Designing a nanobody against a DUF952 protein

The target, a DUF952 domain-containing protein from Ustilaginales or one domain of it: MRDPTTSTVLYKILTQQEKQDMPATNWAGTTLDDGFIHLSSANQLPDTLERFFSTQSGCGDVLYIYTFKRSSVERQRSTPIKLQFDPAAGTLFGHIYGVSDLMDNGMEKNDEADQHLGFVFAQNIDPEVDFSGPIEVKRSTSTGTFELPPLEH

The starting binder, a nanobody: QWQLVESGGGLVQAGGSLRLSCTASGFTFSSYFMGWYRQTAGNEREWVAAIGRLGHTRYADSVKGRFTISRDNAKNTVYLQMNSLKPEDTAVYYCAAAKSSFSLLAEDWDYWGQGTPVTVSS

Co-folded model of the target and the binder:
């Protein structure tokens, strides 16, 4: 399996409602994002879909996949962001954080890290600039899984 | 040593309400996703609700509008307020905690309580 930390593009899955709610600027992510914006590599998308977007989720049969180019981390911003790969489910997933001591491992050591989580990322991601797409994907009636097109790595 | 202890289960008539509590110890509660699952005899555990570290909530379709998950980080406690109970809500209810997963898959949750039984009579 390809190492997710070598990906040049990463993906964000939105429901129709989340797409409608996504602002042009200062995006804090979705309600599934809890202190950072979660991204998946192309190889990780099937697993992300199974874990968070099964029929039990109530997400419906259509999802929207947005593309984040890793180089976008480096664009001029008033406050920097960080793309960090964090452990989950036996692998690493890309997470976008705003600049904060919360990216340090201090969250596990004291409650002050938790108080900073909602502060960090809401002001520095502008979806119209930082993301491209969407790619519309549909759940197959025969398999019950979402059909993914060929995706960039 | 971590621990999750559920309480508040019992017998209730259909249409009634119960409030489940789950008190955590032995880990930094505020850094964990918390959730509720339920299980009937002979079946796999079914996800019911989850709450994130920032308070975002998710619910199974079967309980939306009737159940409310909440958390009190000062008391290391997660709650499930269950209203308009139906006989099909009869199950053992389990509290669960996960550090890095808001997943619907039970195997992705790190810590589990012992369960508290809920019986809803007609």

Residues are numbered sequentially along each chain. All structures and binding outcomes here are computed, not measured.

The site combines a target loop, including T31, L32 and the acidic D34, with a largely helical stretch from R51 to S57. The binder's F33, R53 and L54 gather around D34, its H56 meets T31, and its R58 spans L32 and F52. Its third binding loop, CDR3, covers L32 and the helical stretch, where binder D108 forms a salt bridge with target R51.

Round 1 changes the binder's S to I at position 31 and G to P at position 52. Computationally, it binds less favorably than the starting design. The old serine only grazes target M107 and D114, and the glycine D34. The variant has no reliable placement, so its contacts are unknown, though rigid proline may distort the second binding loop, CDR2.

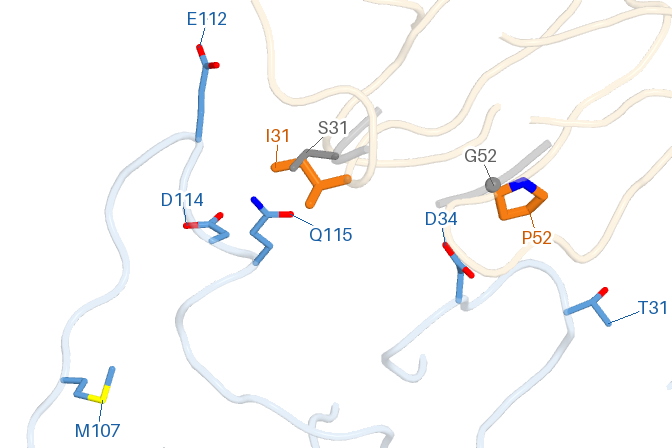
S to I at 31 and G to P at 52 near target D34, M107 and D114, with old side chains gray, new ones orange and target residues blue. Throughout, dashed lines are the polar contacts of just the one model drawn; the text counts only contacts that most of the models share.

Round 2 tries S to G at position 30 and L to F at position 105. Predicted binding is worse than that of the start. Binder S30 hardly reaches target D114, while L105 rests against target R51. A ring may fit there less well, but the new pose is too uncertain to tell.

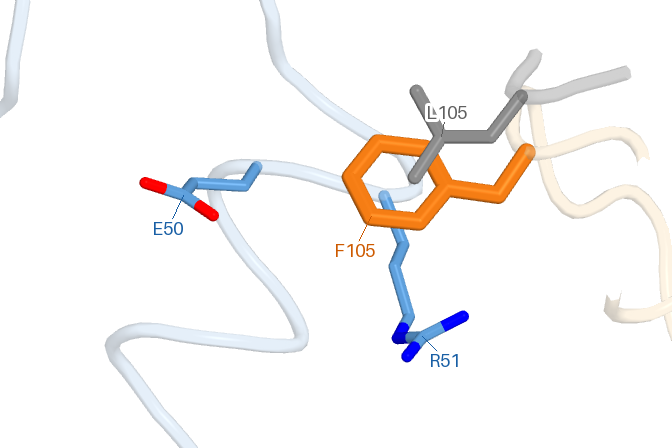
L to F at 105 beside target E50 and R51.

In round 3, S to R at position 100 and S to T at position 103 are predicted to disfavor binding. Binder S100 skims target P87 and A88, and S103 lies against target F52. Both replacements add bulk that could crowd CDR3, and no dependable pose emerges.

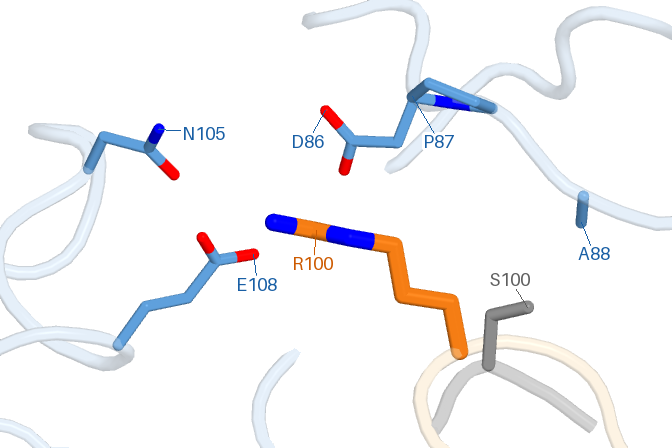
S to R at 100, laid onto the earlier design's pose, near target P87 and A88.

Once round 4 introduces R to H at position 53 and R to F at position 58, the nanobody becomes a weaker predicted binder. The original R53 forms a salt bridge with target D34, and R58 hydrogen-bonds to the backbone of target F52. The new contacts are unresolved, but neither replacement offers arginine's reach or dependable positive charge.

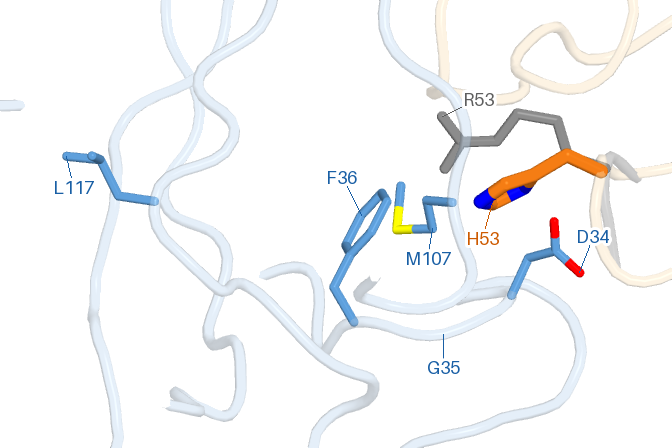
R to H at 53 near target D34, G35 and F36.

With S to D at position 31 and L to R at position 54 in round 5, the complex is expected to form less readily. Binder S31 is peripheral, whereas L54 leans on target D34 and bonds to it through its backbone. The variant cannot be placed confidently, but the new charges may be costly to shield from water.

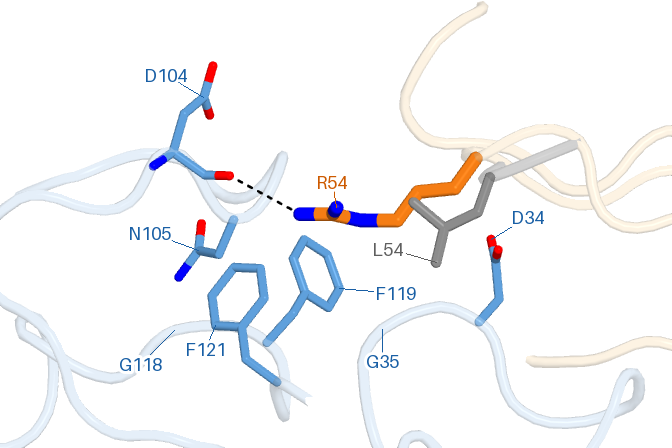
L to R at 54 near target D34, F119 and F121.

Round 6 brings T to V at position 28 and F to V at position 33. In the model, binding compares unfavorably with the start, still the best design so far. Binder T28 just brushes target E108, while F33 presses on D34. Smaller valine might leave a gap there, although its placement is uncertain.

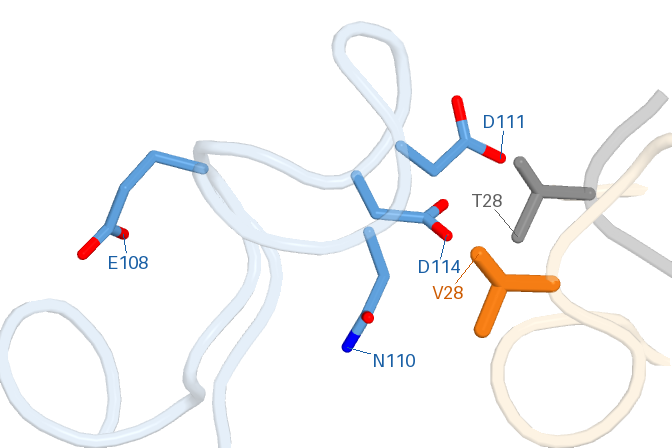
T to V at 28 near target E108, N110 and D111.

Round 7 makes S to T at position 30 and F to M at position 102. Predicted binding is better than that of the start. The new T30 has no lasting target contact, and M102 keeps the contact with target L32. Elsewhere, binder L54 gains packing against target F119, and L104 against F52. Flexible methionine may let the loops settle closer, though the two replacements are not tested apart. Both carry forward.

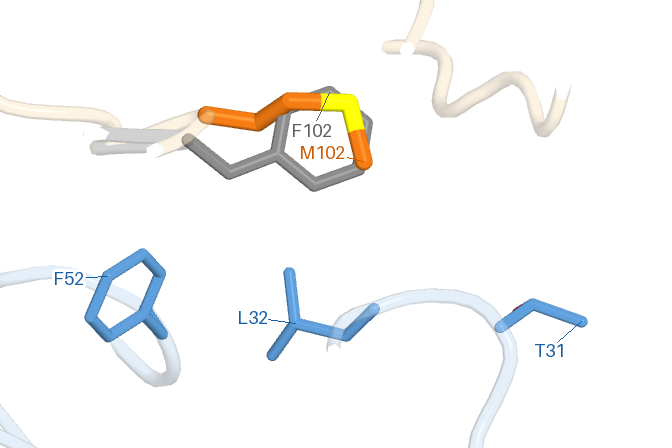
F to M at 102 beside target T31, L32 and F52.

Applied to this design in round 8, G to Y at position 52 and L to F at position 104 strongly disfavor predicted binding. Binder G52 sits near target D34, while L104 nestles among target R51, F52 and S57 and shares a backbone hydrogen bond with R51. No convincing pose remains, perhaps because the rings overfill these spaces.

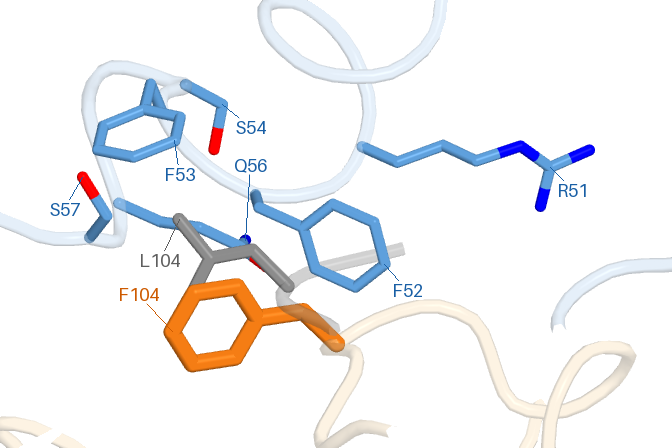
L to F at 104 among target R51, F52 and S57.

Once round 9 introduces H to Y at position 56 and R to M at position 58, the nanobody is modelled as a much weaker binder. Beforehand, H56 hydrogen-bonds to target D34 and the T31 backbone, and R58 to the F52 backbone. The new arrangement is unclear, but methionine's side chain cannot donate such a bond, and tyrosine's donor sits farther out.

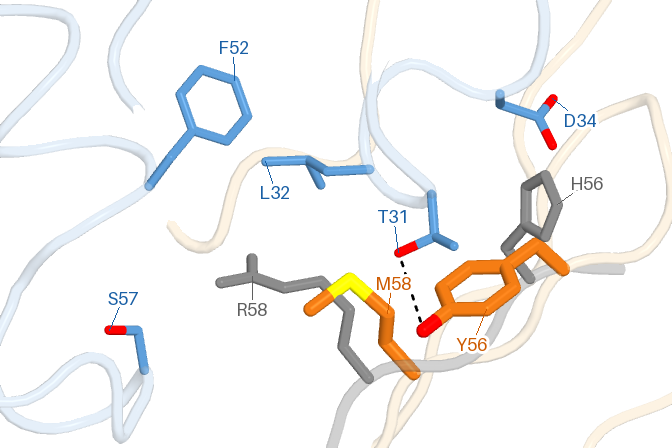
H to Y at 56 and R to M at 58 near target T31, L32, D34 and F52.

With G to T at position 52 and L to F at position 54 in round 10, the complex is predicted to form less readily. Threonine adds packing and a hydrogen bond to target D34. However, F54, while still touching D34, loses leucine's backbone bond to it and the contacts with target F119 and F121. Binder H56 also loses its bond to D34, so the losses appear to outweigh the gain.

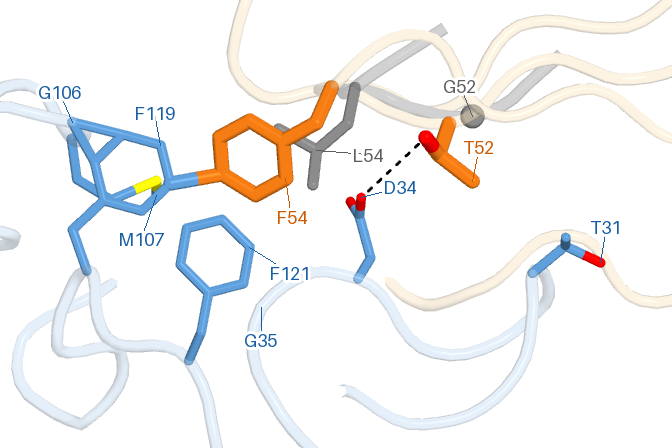
G to T at 52 and L to F at 54 near target D34, F119 and F121.

Round 11 tries G to S at position 52 and L to I at position 54. Computationally, this binds more favorably than the best design so far. Serine touches and hydrogen-bonds to target D34, while isoleucine keeps the backbone bond and packs against D34 and F121. Binder R53 gains packing on D34, and H56 trades its D34 bond for one to the target's D33 backbone. Since threonine also bonds to D34, the difference may lie in serine's smaller size or isoleucine's fit. Both replacements carry forward.

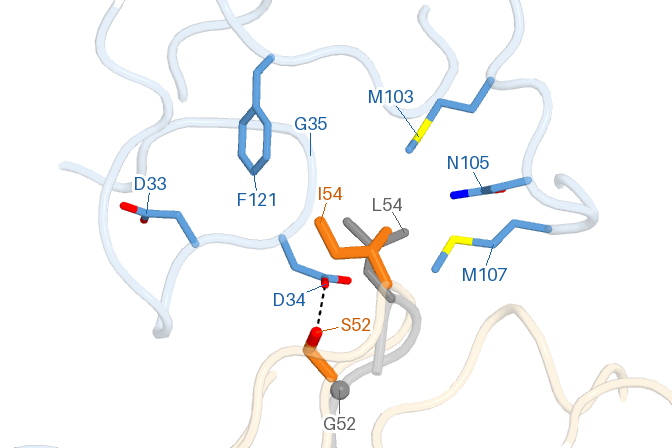
G to S at 52 and L to I at 54 near target D33, D34 and F121.

Round 12 makes R to F at position 53 and H to S at position 56. Predicted binding is far worse than that of the round 11 design. There is no trustworthy pose to inspect, but phenylalanine cannot keep the salt bridge to target D34, and serine is probably too short to reach the backbone of T31 and D33.

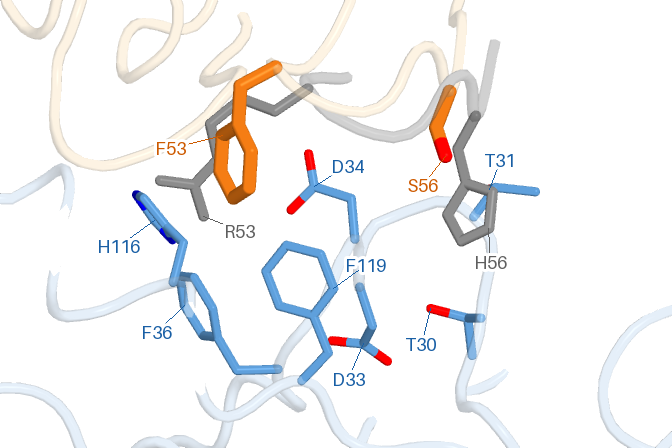
R to F at 53 and H to S at 56 near target T31, D33, D34 and F119.

In round 13, S to G at position 52 and L to Y at position 104 heavily disfavor modelled binding. Glycine gives up serine's bond to target D34, and tyrosine enlarges a side chain lodged against target R51, F52 and S57. The pose becomes uncertain. Earlier designs dock with glycine, so suspicion falls more on tyrosine.

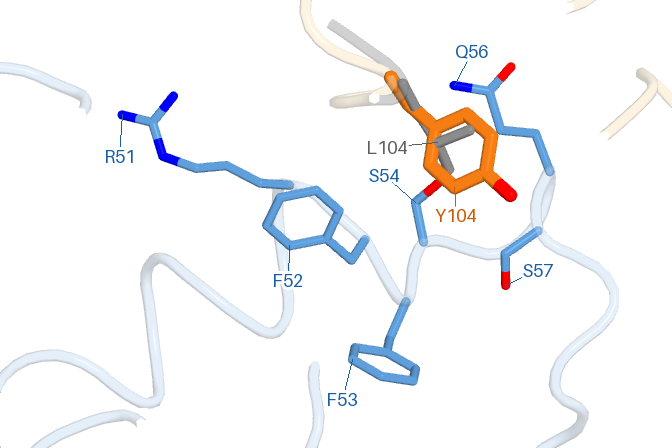
L to Y at 104 among target R51, F52 and S57.

Once round 14 introduces S to P at position 52 and K to R at position 99, the nanobody becomes a far weaker predicted binder. Proline loses the hydrogen bond to target D34 and scarcely meets it, while R99 loses lysine's faint contact with target D111. Binder L104 gains target Q56, but I54 leaves F121 and H56 loses its bonds to T31 and D33, suggesting that CDR2 shifts.

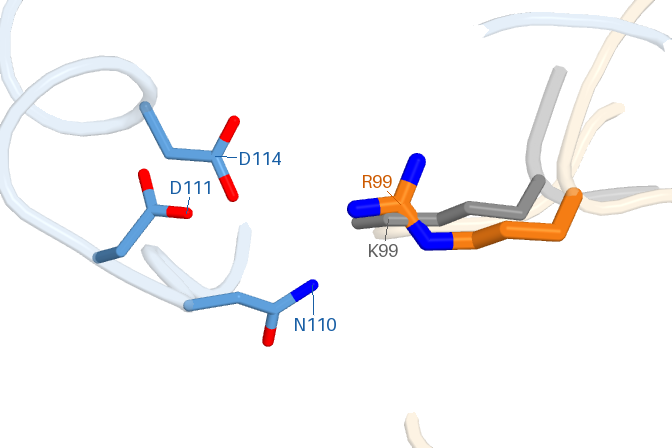
K to R at 99 near target N110, D111 and D114.

With H to S at position 56 and R to I at position 58 in round 15, the complex is expected to form much less readily. Serine only grazes target T31 and D33, where histidine bonds to the backbone. Isoleucine still touches target L32 but lacks arginine's bond to F52, and binder I54 slips off F121. Packing alone seems a poor substitute for these polar contacts.

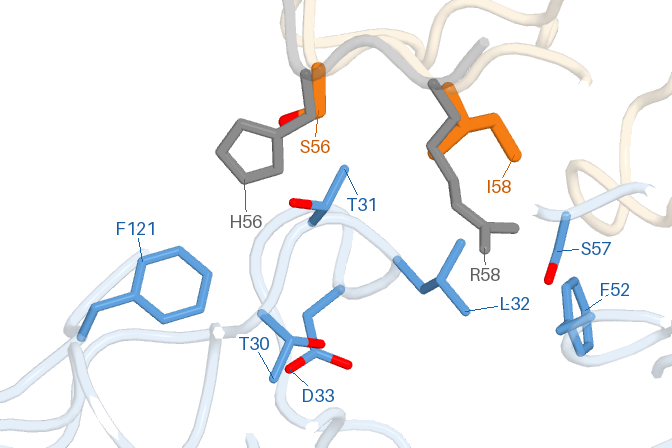
H to S at 56 and R to I at 58 near target T31, L32, D33 and F52.

The best design overall comes from round 11: QWQLVESGGGLVQAGGSLRLSCTASGFTFTSYFMGWYRQTAGNEREWVAAISRIGHTRYADSVKGRFTISRDNAKNTVYLQMNSLKPEDTAVYYCAAAKSSMSLLAEDWDYWGQGTPVTVSS

It carries T30, S52, I54 and M102 and is predicted to bind far better than the start, with moderate confidence in the modelled interface.

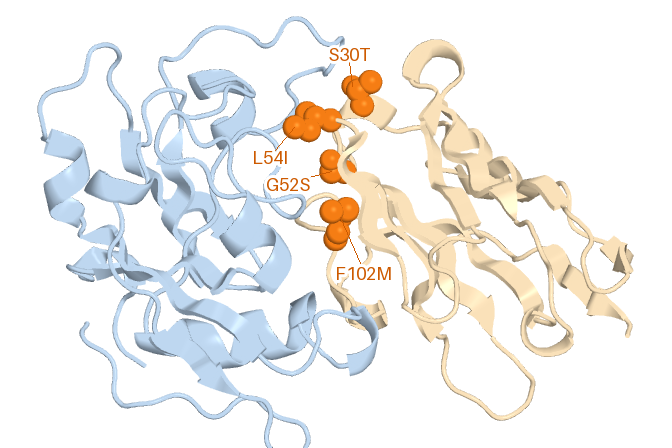
The final complex, with the target pale blue, the binder pale orange and side chains that differ from the start as orange spheres.

The predictions favor a binder that surrounds target D34, with a ring at position 33, a small hydrogen-bonding serine at 52, a salt-bridging arginine at 53 and a branched aliphatic side chain at 54. Histidine at 56 and arginine at 58 hold the target's backbone. In CDR3, they favor flexible methionine at 102 against target L32, small serine at 103 against F52, leucines at 104 and 105 along the helical stretch, and aspartate at 108 opposite R51.

Because replacements come in pairs, advice on any one position is an inference. With that caution, the predictions argue against proline or a large ring at binder position 52, aromatics at 54, 104 and 105, and giving up the charge or hydrogen-bonding reach at 53, 56 and 58.